Fitting a nanobody to a UPF0102 protein

The surface this nanobody came to cover was made of a helix, a neighbouring stretch of strand and the adjoining loops. It belonged to the UPF0102 protein SAMN04488120_10392 from Gammaproteobacteria, and the sequence used may represent just one domain.

Target sequence: MIRGAQAEDAALALLQRRGLELVARNFRCRGGELDLVMLDDDVLVIVEVRARTHPGFAGAAESVDARKRARLVAATQMFLLAYPHHAQRAVRFDLVAYDGNRAEWIQAAFDG

Starting nanobody: EVQLVESGGGLVQAGGSLRLSCVASGITFSDDVRAWYRQPPGNERDWVATIDPRGTFYADSVKGRFTVSRDNAKNTLYLQMNSLEPEDTATYYCWDFQYDIWGQGTLVTVSS

Backbone model:
Amino acid sequence: MIRGAQAEDAALALLQRRGLELVARNFRCRGGELDLVMLDDDVLVIVEVRARTHPGFAGAAESVDARKRARLVAATQMFLLAYPHHAQRAVRFDLVAYDGNRAEWIQAAFDG
Amino acid sequence: EVQLVESGGGLVQAGGSLRLSCVASGITFSDDVRAWYRQPPGNERDWVATIDPRGTFYADSVKGRFTVSRDNAKNTLYLQMNSLEPEDTATYYCWDFQYDIWGQGTLVTVSS
């Protein structure tokens, strides 16, 4: 059983094994929070990490609603203001979803 | 409640130096992101430098000439500007990322 903080550590390790580079983690701003910010070659990848905590919910991969997406987009805009040297990169939003100990990495899980 | 106040601007000849200060009030201690921007007369606001807990980042146009630093005990952000050029003429603003607030700016004029 993976808990929230352990899920972020596991997701980071998974993505690093897949060749992505860490830029930032737990980036907080007034409009939201980014779990992991990674580079996949020239692409800036905003990674949301989710873990299912209650039986009967839809799978963790299905749980990023419109309000959360808007907060992720706003936080990404703030990140790019703080680090404009990343501003020319394409941005992709990924999800790493844990259902128990099983991980599912969904690239381009939603449009920003 | 949260306020940023810049100071240290003025008139200087090309090749000269100035040190800008930005004092924050109403903020508790934090390892947050802070930045300097500038707005040349009649132009949009341009990024100058960012400081976060891990390091400093600079726009190409100021790299090697400007240094951002901070004194957390005095809640103050600094911008040391050396080898000033007429193109550095602008109103300089500090920005606190966590609160998304800007100071009122301090004018720097570099004469040839």

Nothing was measured in the lab, so every structure and outcome here is a computer prediction. Residues are numbered sequentially along each chain, not by an antibody scheme. A script chose the swaps, all in the nanobody's binding loops (CDR1, CDR2 and CDR3), and each variant was built on and compared with the best design so far. The starting nanobody could not be placed on the target with confidence.

The first variant combined Thr50→Tyr and Arg54→Phe in CDR2 with Phe97→Ile and Tyr99→Phe in CDR3, and it underperformed in silico. The swaps made the loops more hydrophobic overall, but neither version had a reliable position on the target, so contacts could not explain the drop.

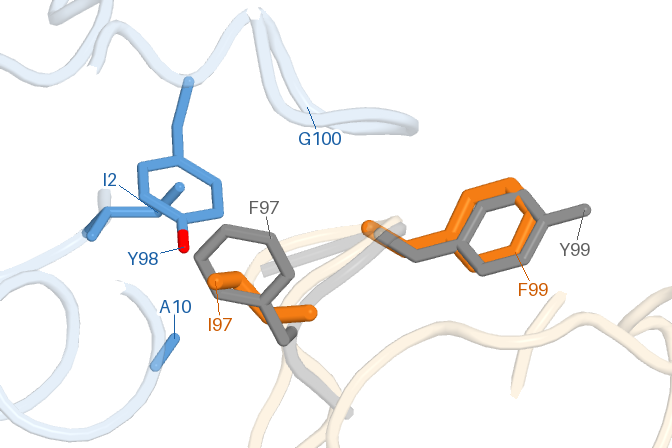
Phe97→Ile and Tyr99→Phe near target Ile2, Ala10, Tyr98 and Gly100, with the old binder laid onto the new pose; old side chains are gray, new ones orange and target residues blue. Here and below, any dashes link polar atoms that lie close in one sampled model; some don't hold up in repeat predictions, and the text doesn't count them.

Asp52→Asn with Asp100→Asn was predicted to diminish binding. Each swap removed a negative charge while keeping nearly the same shape. The placement remained uncertain, and neither could be singled out.

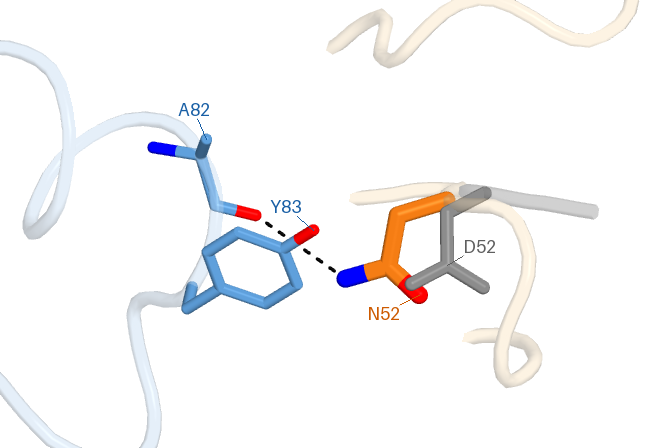
Asp52→Asn beside target Ala82 and Tyr83, with the old binder laid onto the new pose.

With Asp100→Ala alone, computed binding went down. Cutting this CDR3 side chain back to a methyl group suggested that the aspartate contributed something, though there was still no trustworthy complex to show what.

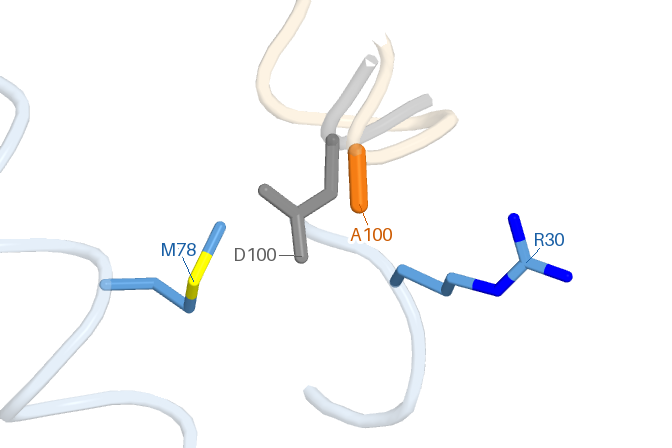
Asp100→Ala with target Arg30 and Met78.

The next variant carried Phe29→Ile, Phe57→Tyr, Gln98→Arg and Tyr99→Leu, and it was expected to be a stronger binder. The nanobody now took up a well-defined position. Its Tyr57, in CDR2, rested against target Tyr83 and His85, at the end of the helix. Its Arg98, in CDR3, formed a backbone-to-backbone hydrogen bond with target Arg30, although it also brought a positive charge close to target Arg28. Ile29 and Leu99 made no consistent contact. The credit belonged to the four swaps as a group, and all were carried forward in the new best design so far.

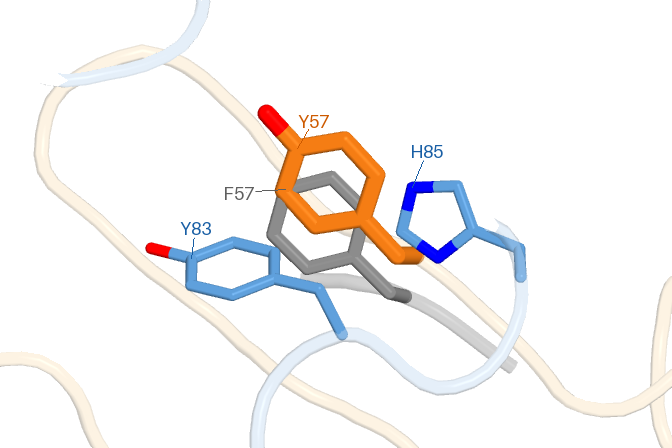
Phe57→Tyr with target Tyr83 and His85.

Val33→Trp with Thr50→Tyr was predicted to diminish binding sharply. The nanobody's Val33, in CDR1, and Thr50 had both sat against target Tyr83, with Thr50 also hydrogen bonding to the backbone of target Ala82. Two large rings probably could not fit where these compact side chains had been, and the complex lost its definition.

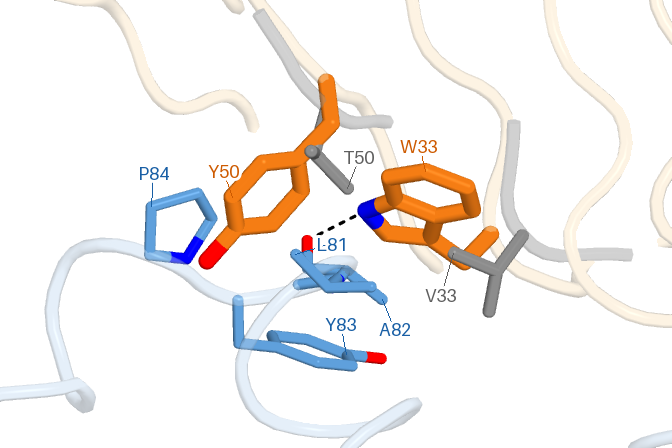
Val33→Trp and Thr50→Tyr with target Leu81, Ala82, Tyr83 and Pro84.

Asp31→Asn left computed binding about the same. Neither side chain at this CDR1 position kept in touch with the target, which probably explained why the charge mattered little. Elsewhere, the nanobody's Arg98 settled against target Arg28 without clear benefit. The swap was not kept.

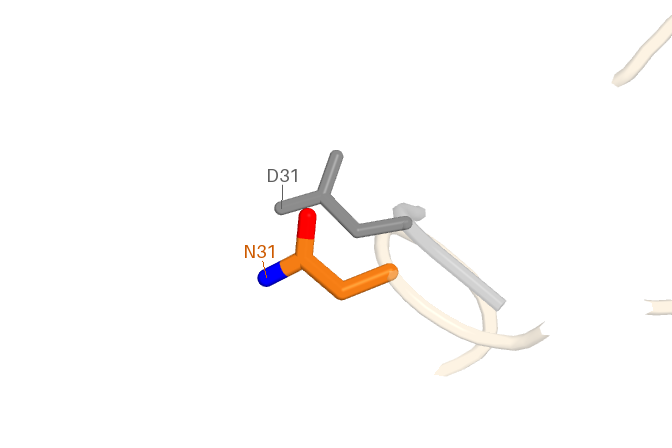
Asp31→Asn, with no target residue close enough to be drawn.

Tyr57→Phe together with Asp100→Leu was expected to give a much weaker binder. The first swap took the hydroxyl off the ring that lay against target Tyr83 and His85. The second removed an aspartate that had touched target Met78 and formed a salt bridge with target Arg30, a charge pairing that leucine cannot make. Either loss could have contributed, and the variant had no dependable placement.

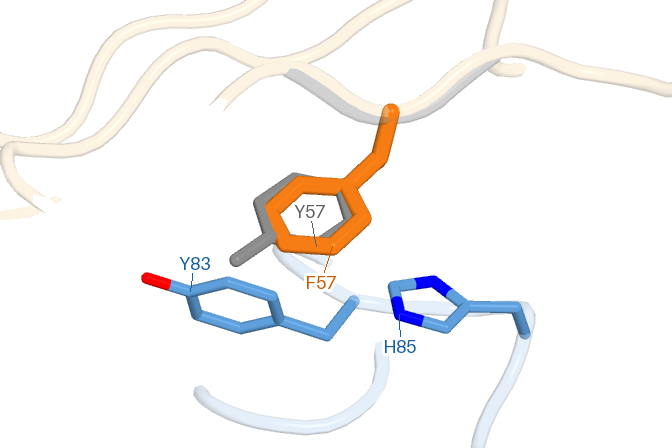
Tyr57→Phe beside target Tyr83 and His85, with the variant laid onto the earlier design's pose.

A variant with Tyr57→Lys, Phe97→Leu, Arg98→Gly and Asp100→Glu underperformed in silico. It gave up both the nanobody's Tyr57 ring and its Phe97 ring, which had lain against target Phe27 and Ala82. Glycine could have loosened the backbone that bonded to target Arg30, while glutamate kept the charge at position 100 on a longer arm. The predicted arrangement became unreliable, leaving these effects tangled together.

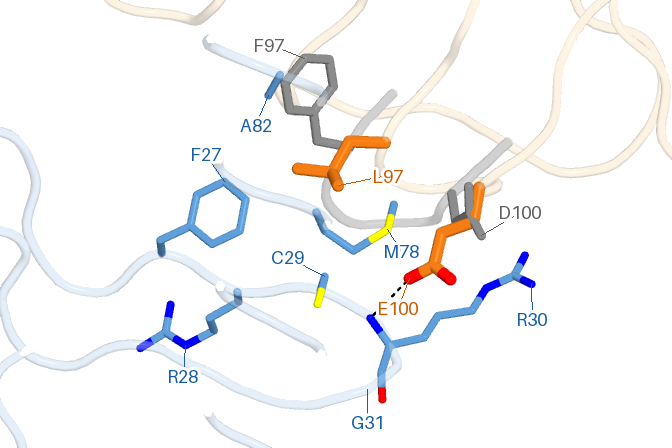
Phe97→Leu and Asp100→Glu with target Phe27, Arg28, Cys29, Arg30, Met78 and Ala82.

Computed binding fell steeply with Tyr57→Asp alone. A short, charged side chain replaced the broad ring that had covered target Tyr83 and His85, and the nanobody no longer docked convincingly. This was direct evidence that position 57 mattered, probably because that part of the target suited an aromatic partner.

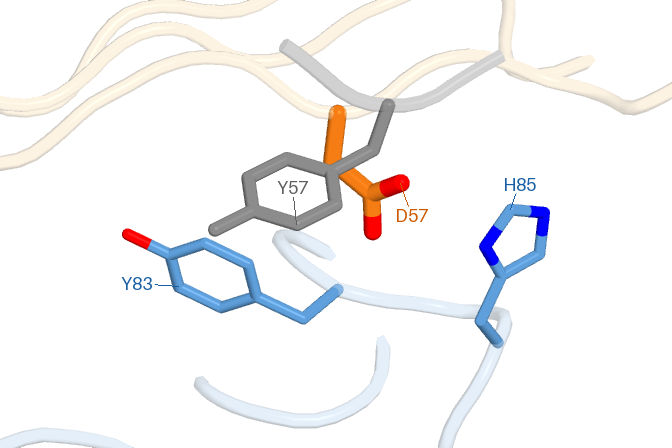
Tyr57→Asp with target Tyr83 and His85.

Asp52→Glu with Phe97→Tyr underperformed by a wide margin in silico. The nanobody's Asp52 had touched and hydrogen bonded to target Tyr83, and an extra carbon may have pushed its carboxylate out of place. At position 97, tyrosine added bulk and a polar tip to a ring that had faced the nonpolar Phe27 and Ala82 of the target. Both changes looked conservative, yet together they left the docking in doubt.

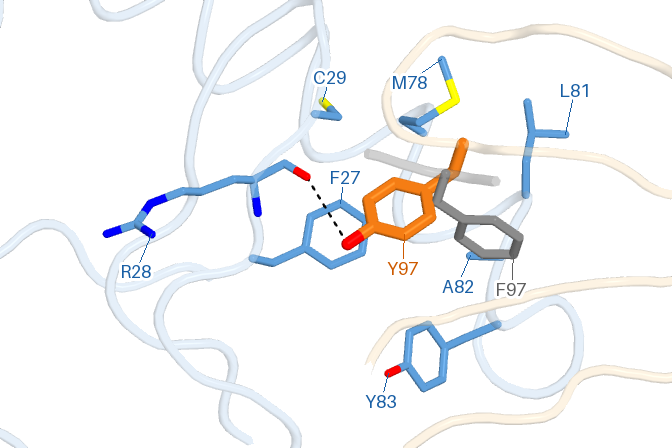
Phe97→Tyr with target Phe27, Arg28, Cys29, Met78, Leu81, Ala82 and Tyr83.

The combination of Ser30→Glu, Arg54→Tyr, Arg98→Lys and Leu99→Glu was expected to be a weaker binder. The nanobody's Ser30 and Leu99 had no lasting contacts to lose, but its Arg54 had hydrogen bonded to the backbone of target Val23, a link that tyrosine may not have reproduced. Lysine kept the positive charge at position 98. With no clear complex to inspect, the cause stayed open.

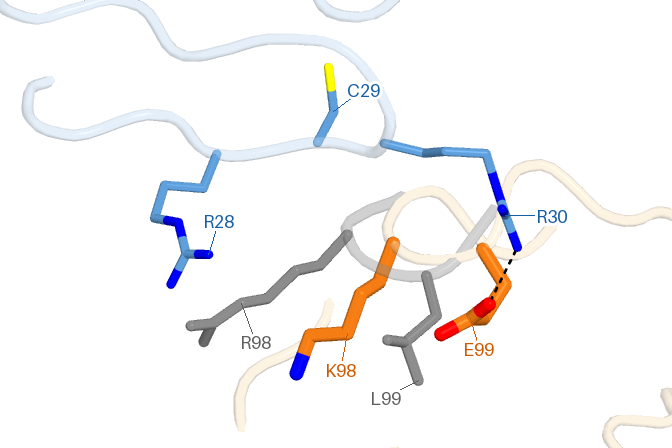
Arg98→Lys and Leu99→Glu with target Arg28, Cys29 and Arg30.

Arg34→His with Leu99→Tyr was predicted to boost binding. Position 34, in CDR1, had no regular contact before or after, and the restored Tyr99 only grazed target Arg30. Elsewhere, the nanobody's Val33 gained a contact with target Phe27. The swapped residues' own contacts did little to explain the improvement, which may have come from a small shift in the loops. Both swaps were kept, making this the best design so far.

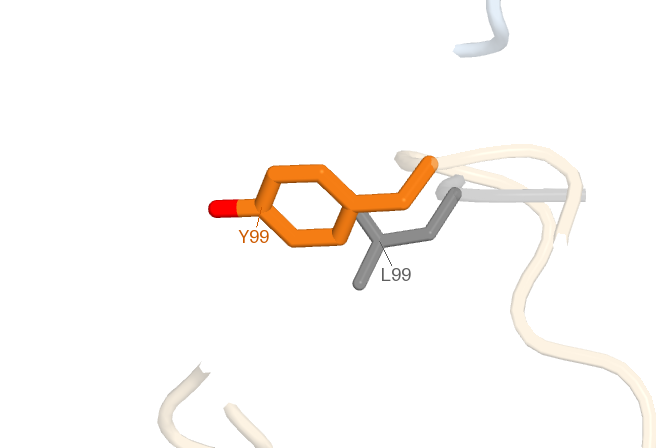
Leu99→Tyr, with no target residue close enough to be drawn.

With Thr50→Lys and Tyr99→Asp, computed binding dropped a long way, and the nanobody's position became uncertain. Its Thr50 had nestled against target Ala82 and Tyr83 while bonding to the Ala82 backbone, a role poorly suited to a long, charged lysine. Tyr99 had made only a glancing contact, so position 50 was the likelier cause, though the pair was not separated.

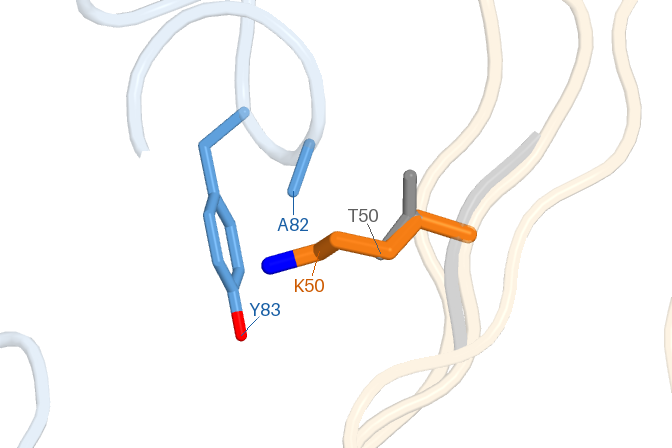
Thr50→Lys beside target Ala82 and Tyr83, with the variant laid onto the earlier design's pose.

Thr50→Ile with Phe97→Leu also made for a much weaker predicted binder. Isoleucine is branched like threonine, but it is larger and lacks a hydroxyl to offer the backbone of target Ala82. Leucine replaced a ring that by now reached target Phe27, Met78, Leu81 and Ala82. No reliable complex emerged, and either swap could have been responsible.

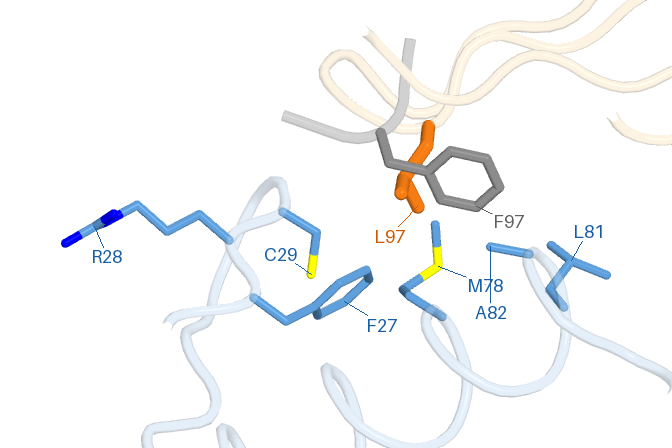
Phe97→Leu with target Phe27, Arg28, Cys29, Met78, Leu81 and Ala82.

On its own, Val33→Tyr was predicted to diminish binding greatly. The valine had fitted against both Phe27 and Tyr83 of the target, and with tyrosine there the nanobody lost its settled position. Together with the earlier tryptophan variant, this suggested too little room for another ring between the target's two aromatics.

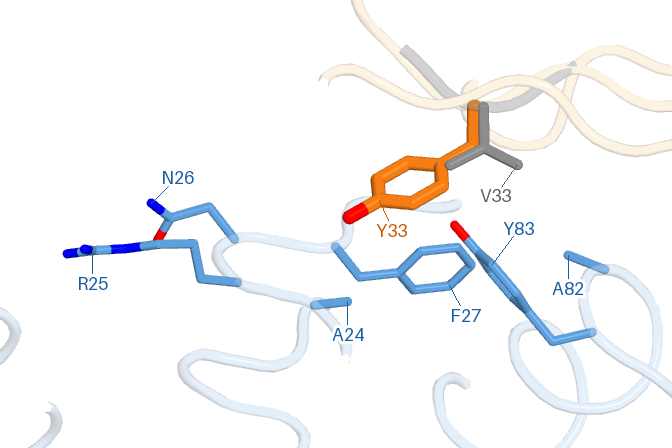
Val33→Tyr with target Ala24, Arg25, Asn26, Phe27, Ala82 and Tyr83.

Tyr57→Ile with Asp100→Val underperformed badly in silico. Isoleucine offered no flat face to target Tyr83 and His85, and valine put a nonpolar group where the aspartate had met target Arg30 and Met78. The docking was again unreliable. The result agreed with earlier losses at both positions without showing which mattered more.

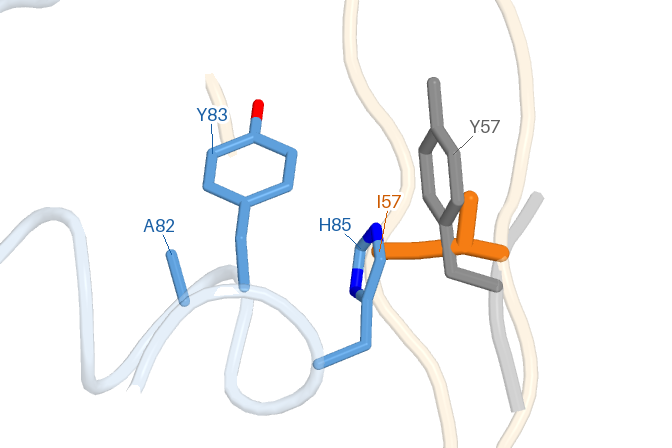
Tyr57→Ile with target Ala82, Tyr83 and His85.

Phe97→Val, made alone, was expected to give a much stronger binder. The phenylalanine had touched target Phe27, Met78, Leu81 and Ala82, whereas the valine touched only Phe27. Other nanobody residues gained contacts, however: Trp47 with target His85, Arg54 with target Leu22, and Trp95 with target Ala82. The bulky ring had perhaps been propping the surfaces apart, so that a smaller side chain let the rest of the nanobody sit closer. The swap was kept in the new best design so far.

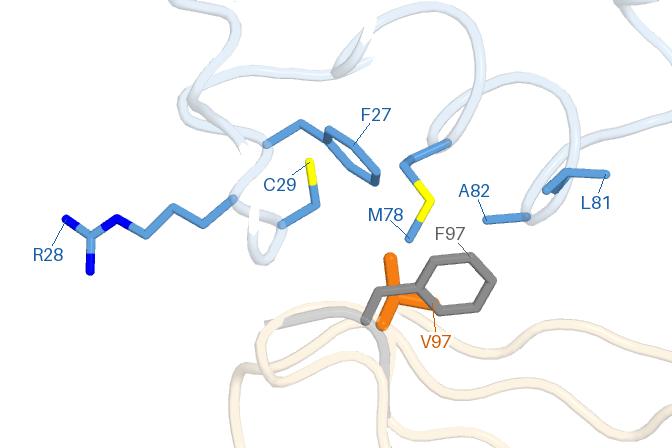
Phe97→Val with target Phe27, Arg28, Cys29, Met78, Leu81 and Ala82.

Tyr57→Arg, Val97→Leu, Arg98→Asp and Tyr99→Asp together sent computed binding far down. The nanobody's Arg57 hydrogen bonded to target His85 but no longer covered target Tyr83. Its Leu97 reached beyond target Phe27 to Cys29 and Met78. Asp98 removed the like-charge pairing with target Arg28, but the backbone bond to target Arg30 disappeared, and both new aspartates merely brushed the surface. The nanobody's Tyr37 and Trp102 gained contact with target Leu81, while its Val33 lost target Phe27 and Tyr83 and its Trp47 lost target His85. The nanobody seemed to have shifted to a poorer fit, which complementary charges did not make up for.

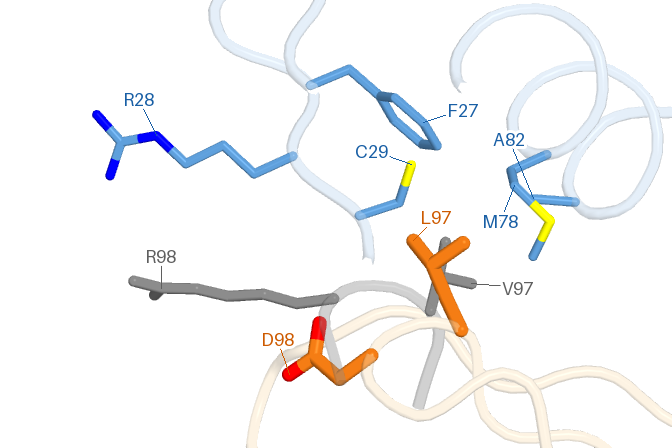
Val97→Leu and Arg98→Asp with target Phe27, Arg28, Cys29, Met78 and Ala82.

The best design overall was therefore the Phe97→Val variant, which also carried Phe29→Ile, Arg34→His, Phe57→Tyr and Gln98→Arg. It had a confidently modelled interface and far outperformed the starting nanobody in silico.

Final nanobody: EVQLVESGGGLVQAGGSLRLSCVASGITISDDVHAWYRQPPGNERDWVATIDPRGTYYADSVKGRFTVSRDNAKNTLYLQMNSLEPEDTATYYCWDVRYDIWGQGTLVTVSS

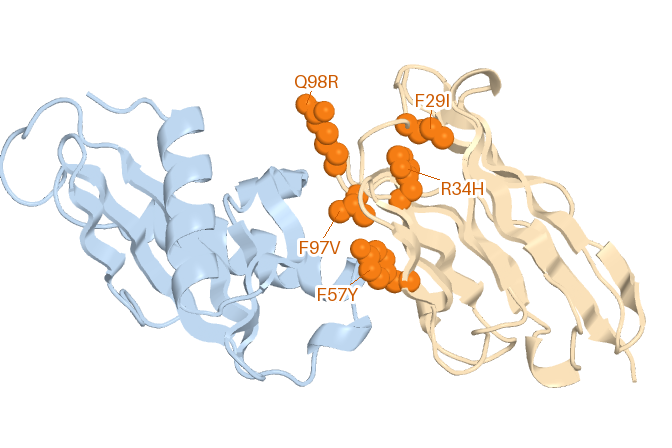
The whole final complex, with the target pale blue, the nanobody pale orange and side chains that differ from the start as orange spheres.

What the predictions favored was a close fit around target Tyr83 and Phe27. On the nanobody, that meant a compact Val33 touching both rings, a small hydroxyl-bearing Thr50 bonding to the backbone of target Ala82, a short Asp52 bonding to target Tyr83, and an aromatic Tyr57 across target Tyr83 and His85. Position 97 did best with a small, nonpolar valine against target Phe27. Next to it, the nanobody's Arg98 made a backbone bond with target Arg30 despite the like charge nearby, and its Asp100 lay against target Arg30 and Met78.

The preferred design also used the nanobody's Arg54 to bond to the backbone of target Leu22 and its Trp95 to cover target Met78, Leu81 and Ala82. Two framework residues, never varied, completed the interface: Tyr37 bonded to the backbone of target Leu81, and Trp47 rested on target Pro84 and His85.

Single swaps argued most clearly against a large ring at nanobody position 33 or 97, aspartate at 57 and alanine at 100. Evidence from combined swaps also discouraged replacing Thr50 or Asp52, or adding acids at 98 and 99 just because the target had arginines nearby. Above all, the predictions favored side chains sized to let the whole interface close, even when that meant one residue touched less of the target.